Antibody Fv design against a Methanobrevibacter winged helix-turn-helix regulator

The chemical problem at this site was that its nonpolar groups lay scattered among charged ones. On the target, a winged helix-turn-helix transcriptional regulator from an unclassified Methanobrevibacter, exposed leucine, valine and proline side chains sat beside arginines, carboxylates and open stretches of backbone. A binder had to cover the nonpolar patches while leaving the polar groups either a hydrogen-bond partner or access to water.

Target sequence, possibly one domain of the protein: MDDEMLKLMARINISSYRLKTVKSLKEGDKIPSQIAKDVDIRINHISGILKELKELGVVVCLNEEDKRNRVYRLTPTGRQIADYLD

Starting heavy and light variable domains: VH: QVQLQQWGAGLLKPSETLSLTCAVYGGSLGGYLQSWIRQPPGKGLEWIGEIDALGGPLYNPSLKSRVTMSVDTSKNQFSLKVSSVTAADTAVYFCARSKLSSLAFDVWGKGTTVTVSS VL: QSVLTQPPSASGTPGQRVSISCSGSSSSDLSFLVWWYQQLPGTAPKLLIFHKSNRPSGVPDRFSGSKSGTSASLAISGLRSEDEADYYCAAADRVSGTWVFGTGTKVTVL

Structures and changes in binding alike came from computation, and none was measured. Numbering runs sequentially along each chain rather than by an antibody scheme. Binder residues are marked heavy or light, and all others belong to the target.

In the starting model, CDR-H1 and CDR-H2 gathered around the target's helical Pro76 and Thr77, while CDR-H3 lay along Val60, Leu62 and Glu64. CDR-L1 covered the strand residues Leu62 and Val71, CDR-L2 met Leu62 and Asn63, and the CDR-L3 backbone hydrogen-bonded to Asp29, Arg73 and Arg79. Each trial was made from and compared with the working design, meaning the best one up to that point.

1. Heavy D52Y/G56S was predicted to bind far worse. In CDR-H2, heavy Asp52 had rested against the target's Pro76 and hydrogen-bonded to the backbone and side chain of Thr77, which also bonded to the backbone of heavy Gly56. The variant could not be placed reliably on the target. Larger side chains may have disrupted this close polar fit, though the effects of the substitutions could not be separated. The starting design was kept.

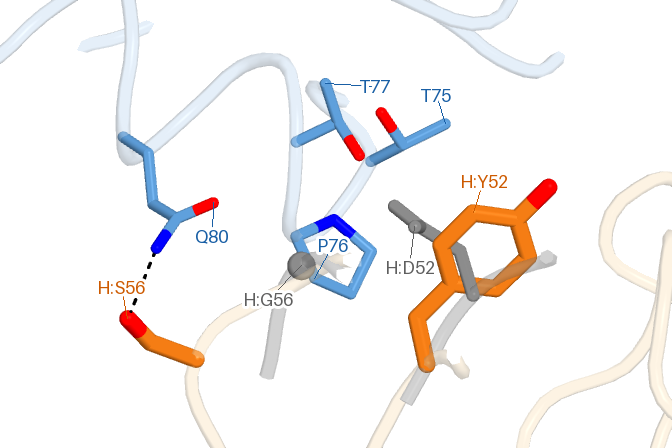
Heavy D52Y/G56S near target Thr75, Pro76, Thr77 and Gln80, with old side chains in gray, new ones in orange and target residues in blue. The close-ups each come from a single predicted structure, whose polar contacts are dashed; the text follows the consensus of the predictions, so the two can differ.

2. Heavy D52L, made alone, was predicted to be severely damaging and was dropped. No dependable pose emerged to show what the leucine touched. Leucine is close to aspartate in size and branching but its side chain cannot accept hydrogen bonds, so the likely cost was the loss of the carboxylate that had engaged the target's Thr77.

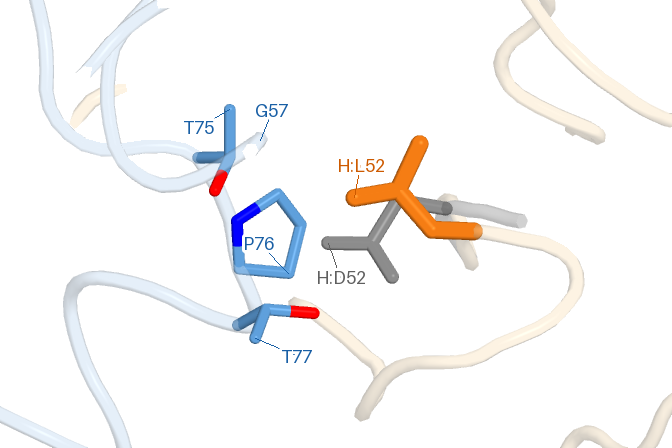
Heavy D52L with target Gly57, Thr75, Pro76 and Thr77.

3. With heavy S102I and light G97E, predicted affinity decreased sharply. Heavy Ser102 in CDR-H3 had only grazed the target's Cys61 and Leu62, while light Gly97 in CDR-L3 had bonded to Arg73 through its backbone. The new binding geometry was uncertain. A branched isoleucine might have crowded its loop, or the glutamate might have been too long or too costly to desolvate despite the nearby arginines. Neither was retained.

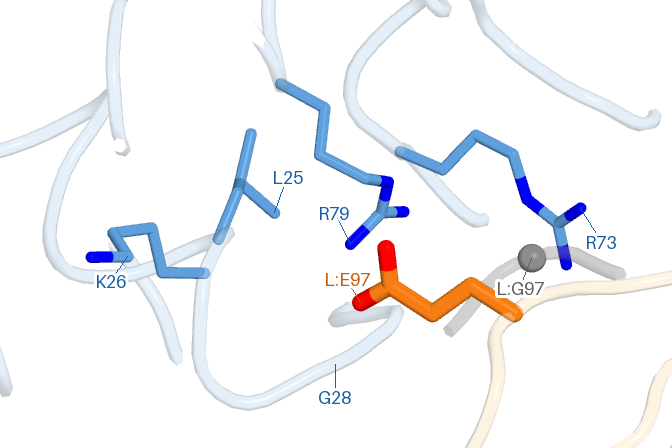
Light G97E, laid onto the earlier design's pose, near target Lys26, Gly28, Arg73 and Arg79.

4. Heavy L100K with light V95P was expected to reduce affinity greatly, and the pair was discarded. Heavy Leu100 had covered the target's Val60, and the backbone of light Val95 had hydrogen-bonded to Arg79. Without a trustworthy model of the new complex, the reasons remained conjecture. Lysine would bring a charge to a nonpolar contact, and proline could bend CDR-L3 out of the shape its backbone bonds required.

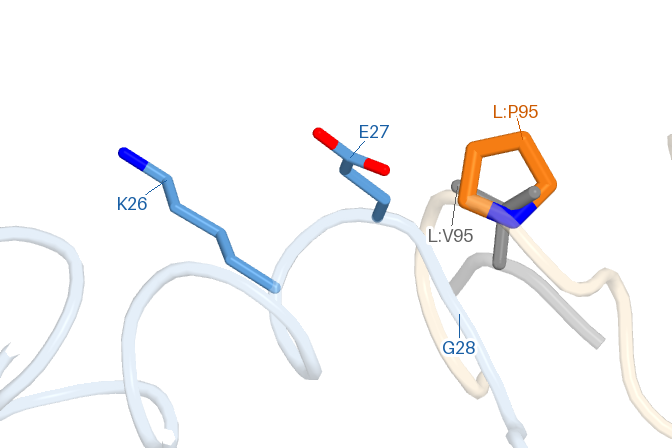
Light V95P beside target Lys26, Glu27 and Gly28.

5. Heavy G56Q on its own was predicted to bind much worse. The glycine's backbone had bonded to the target's Thr77, and the variant gave no well-defined pose. Glycine permits tight turns and close approaches that other residues resist, which could explain this result and would also fit the serine in trial 1. The working design stayed as it was.

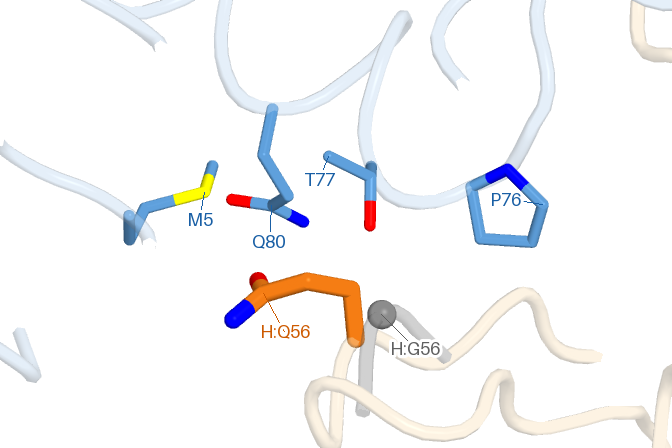
Heavy G56Q with target Met5, Pro76, Thr77 and Gln80.

6. Heavy P57A was predicted to be advantageous and entered the working design. Proline and alanine alike made only glancing contact with the target's Pro76 and Gln80. Elsewhere, light Phe50 lost its packing against Glu65, as did light His51 against Leu62, so the contacts did not explain the gain. Removing the proline ring may have let CDR-H2 settle more comfortably.

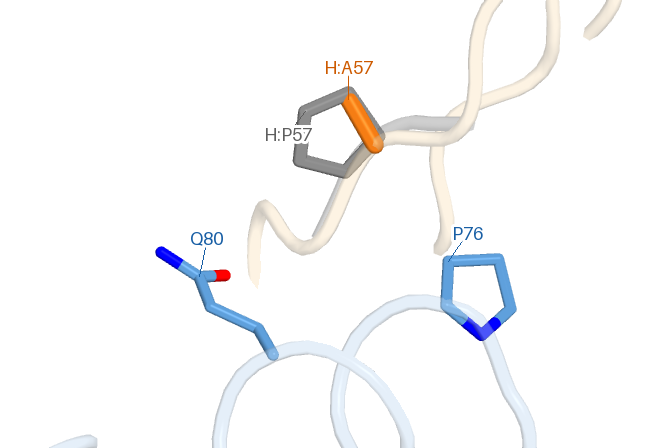
Heavy P57A next to target Pro76 and Gln80.

7. Predicted affinity decreased steeply for heavy E50F with light N54L, and neither was carried forward. Heavy Glu50 had lain against the target's Pro76, which the phenylalanine scarcely reached. In CDR-L2, light Asn54 had hydrogen-bonded to Glu65, whereas leucine offered that acidic residue only nonpolar contact. Either loss could have been responsible, and new packing of heavy Leu100 against Thr75 evidently did not compensate.

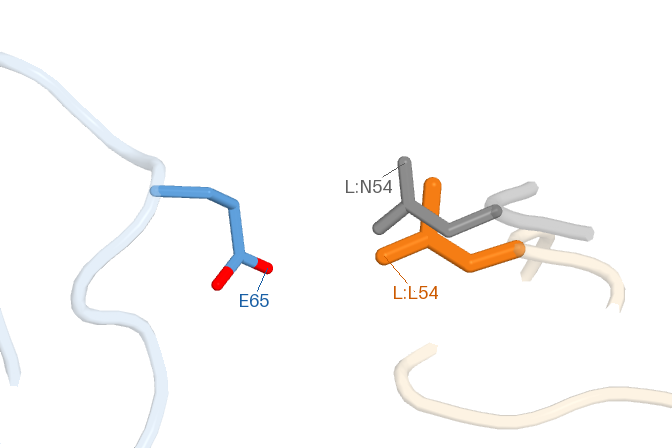
Light N54L beside target Glu65.

8. Light L33F/G97S was predicted to bind better, and both substitutions were adopted. Light Leu33 in CDR-L1 had covered the target's Leu62, and the broader phenylalanine ring extended that cover to Asn63 and Val71. Light Gly97, by then only loosely in touch with Arg73 and Arg79, became a serine that leaned on Arg73 and hydrogen-bonded to Arg79. The backbone of light Ser96 lost its own bond to Arg79. Wider burial of the strand surface and a compact polar partner for arginine were both plausible benefits, but neither was tested alone.

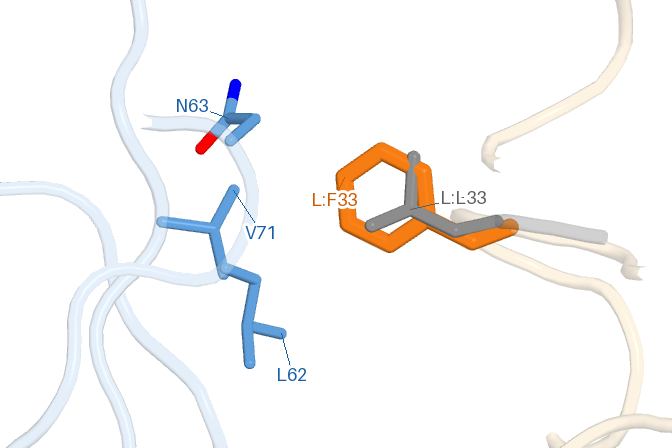
Light L33F with target Leu62, Asn63 and Val71.

9. Heavy S101L with light A92V was predicted to be highly damaging and was set aside. The heavy-chain leucine lay against the target's Glu64, as the serine had. The light-chain valine brushed Asp29 and Arg73, where alanine had brushed only Arg73. Heavy Glu50 gained a salt bridge and light Ser97 a backbone hydrogen bond to Arg73, while heavy Asp52 lost its packing against Thr77. These shifts did not account for so large a decline, although a hydrophobic side chain beside the charged Glu64 may have contributed.

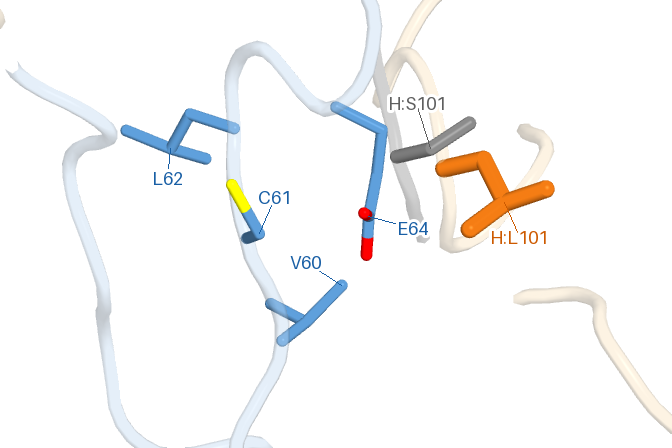
Heavy S101L near target Val60, Cys61, Leu62 and Glu64.

10. The combination of heavy L54H and light V95R was expected to reduce affinity markedly, leaving the working design unchanged. The contacts gave little clue why: heavy His54 still sat against the target's Thr77, and light Arg95 kept the backbone bond to Arg79. Histidine may have been a poorer nonpolar partner than leucine, or the added positive charge may have been unfavorable near the target's arginine.

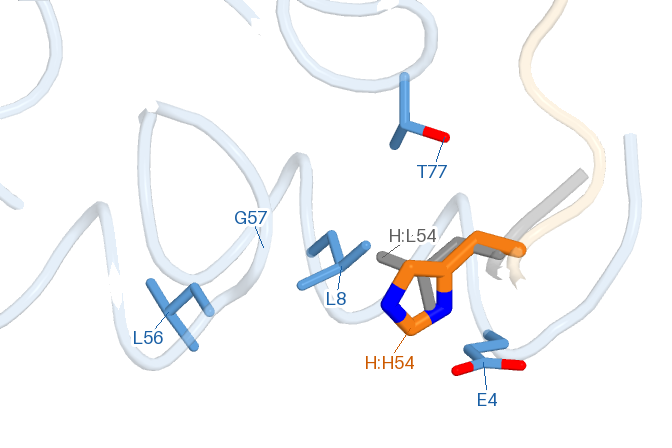
Heavy L54H among target Glu4, Leu8, Leu56, Gly57 and Thr77.

11. Light F32W/A92T increased predicted affinity and was carried forward. Light Phe32 had rested on the target's Val71. Tryptophan kept that contact, reached Ile31 and hydrogen-bonded to the backbone of Asp29, as its ring NH allows. Light Thr92 turned alanine's marginal contact with Arg73 into packing and a hydrogen bond, while heavy Asp52 again lost its packing against Thr77. Each new side chain combined added surface with a neutral polar group, which seemed to suit this mixed patch, but their shares of the gain were unknown.

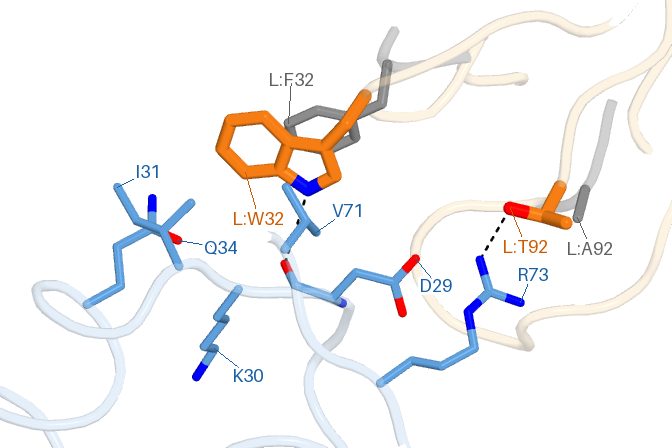
Light F32W/A92T with target Asp29, Ile31, Val71 and Arg73.

12. Heavy A104L with light W32Y was predicted to be tolerated, with binding about the same, and was not adopted. Heavy position 104 had no lasting contact with the target in either form. Light Tyr32 stayed on Val71 but gave up Ile31 and the bond to Asp29. Meanwhile the backbone of light Asp93 bonded to Arg73, and light Arg94 settled against Asp29. Either these gains offset the losses, or an aromatic ring over Val71 supplied most of what the position needed.

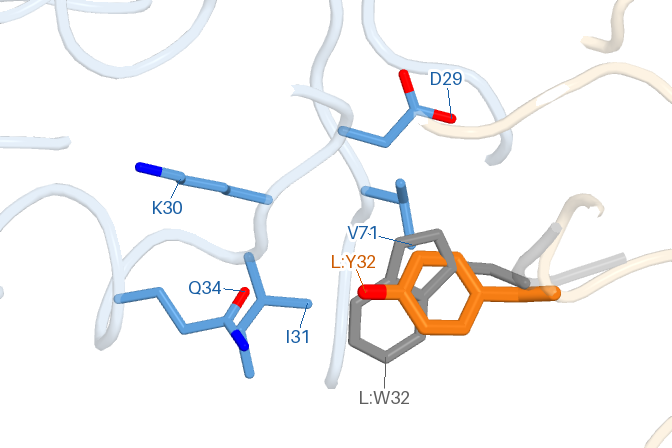
Light W32Y near target Asp29, Lys30, Ile31, Gln34 and Val71.

13. Light S53N left predicted affinity essentially unchanged. Neither serine nor asparagine engaged the target consistently from this CDR-L2 position, so exchanging one small polar residue for another probably altered little at the interface. The working design kept its serine.

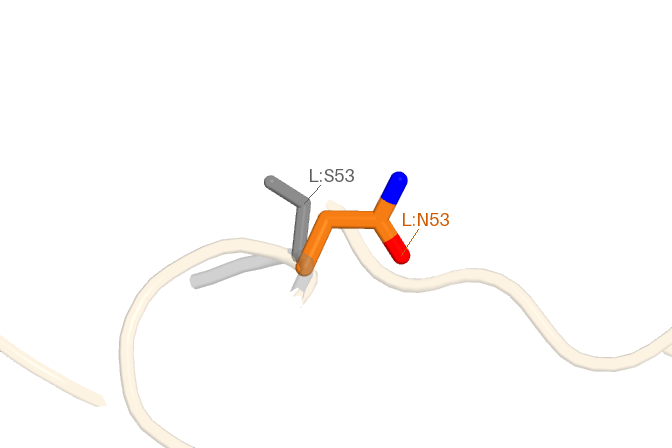
Light S53N, with no target residue close enough to be drawn.

14. Light W32Q/T92E was predicted to bind worse and was not kept. Light Gln32 only skimmed the target's Val71 and lost tryptophan's contacts with Ile31 and Asp29. Light Glu92 replaced threonine's packing and hydrogen bond with a salt bridge to Arg73, but also brought its negative charge close to Asp29. Lost aromatic cover, repulsion between the carboxylates, or both presumably outweighed the new ion pair.

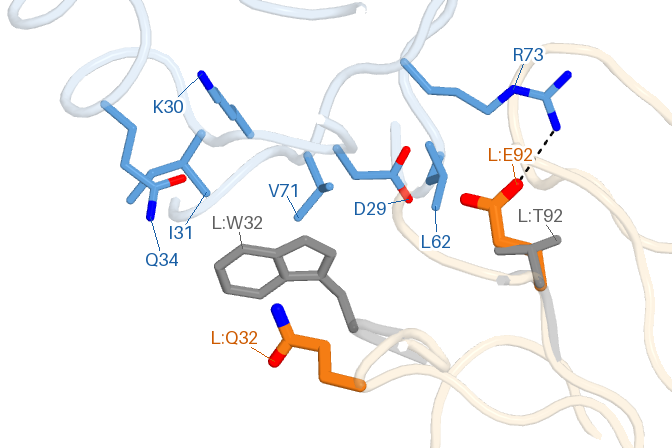
Light W32Q/T92E with target Asp29, Ile31, Leu62, Val71 and Arg73.

15. Light T92W was expected to reduce affinity severely, so threonine remained. The tryptophan still lay against the target's Arg73 but did not hydrogen-bond to it. Further along CDR-L3, the backbone bonds from light Arg94 to Asp29 and from light Val95 to Arg79 disappeared. This suggested that the bulky ring had pushed the loop out of position.

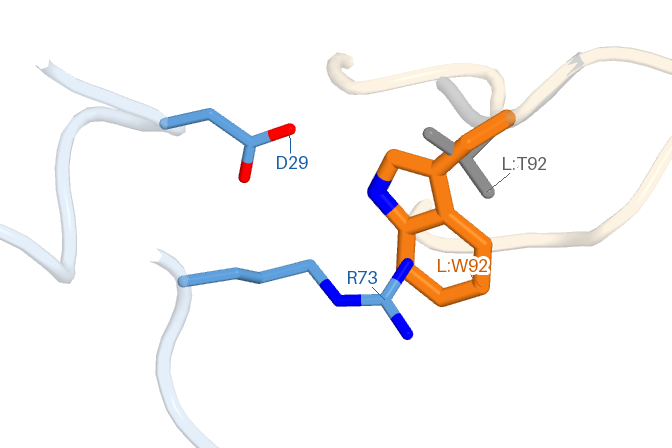
Light T92W beside target Asp29 and Arg73.

The best design overall came from trial 11 and carried heavy P57A and light F32W/L33F/A92T/G97S. It was predicted to bind far better than the starting design, and its interface was modelled with confidence.

Final sequences: VH: QVQLQQWGAGLLKPSETLSLTCAVYGGSLGGYLQSWIRQPPGKGLEWIGEIDALGGALYNPSLKSRVTMSVDTSKNQFSLKVSSVTAADTAVYFCARSKLSSLAFDVWGKGTTVTVSS VL: QSVLTQPPSASGTPGQRVSISCSGSSSSDLSWFVWWYQQLPGTAPKLLIFHKSNRPSGVPDRFSGSKSGTSASLAISGLRSEDEADYYCAATDRVSSTWVFGTGTKVTVL

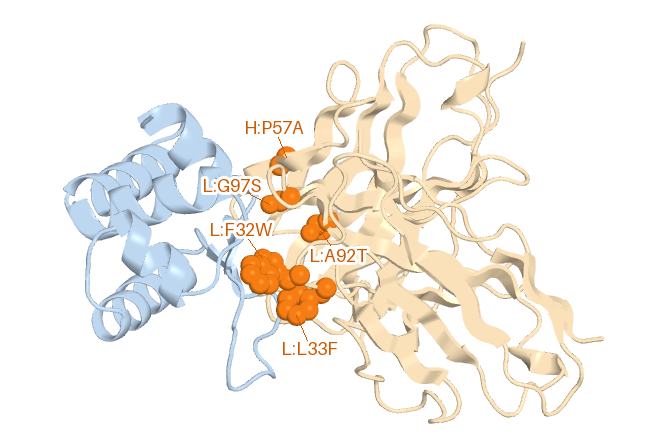
The whole final complex, with the target in pale blue, the binder in pale orange and the side chains that differ from the start as orange spheres.

For a binder to this target, the predictions favored preserving the heavy chain's fit around Pro76 and Thr77. Single substitutions supported a hydrogen-bonding aspartate at heavy 52, glycine at heavy 56 and alanine over proline at heavy 57. Paired substitutions argued less directly for keeping heavy Glu50 and Leu54 at that helix, heavy Leu100 on Val60 and the small, polar heavy Ser101 beside Glu64.

On the light chain, the predictions favored aromatic rings at positions 32 and 33 to cover the target's Val71 and Leu62, with tryptophan or tyrosine serving at light 32. They also favored small hydroxyl side chains at light 92 and 97 to meet Arg73 and Arg79, within a CDR-L3 whose backbone could still reach Asp29 and Arg79. These gains all came in pairs, and the clearest thing to avoid on this chain was a bulky ring at light 92. More tentatively, the predictions disfavored new charges in CDR-L3, proline at light 95, and hydrophobic replacements on either chain for the polar residues facing the target's Glu64 and Glu65.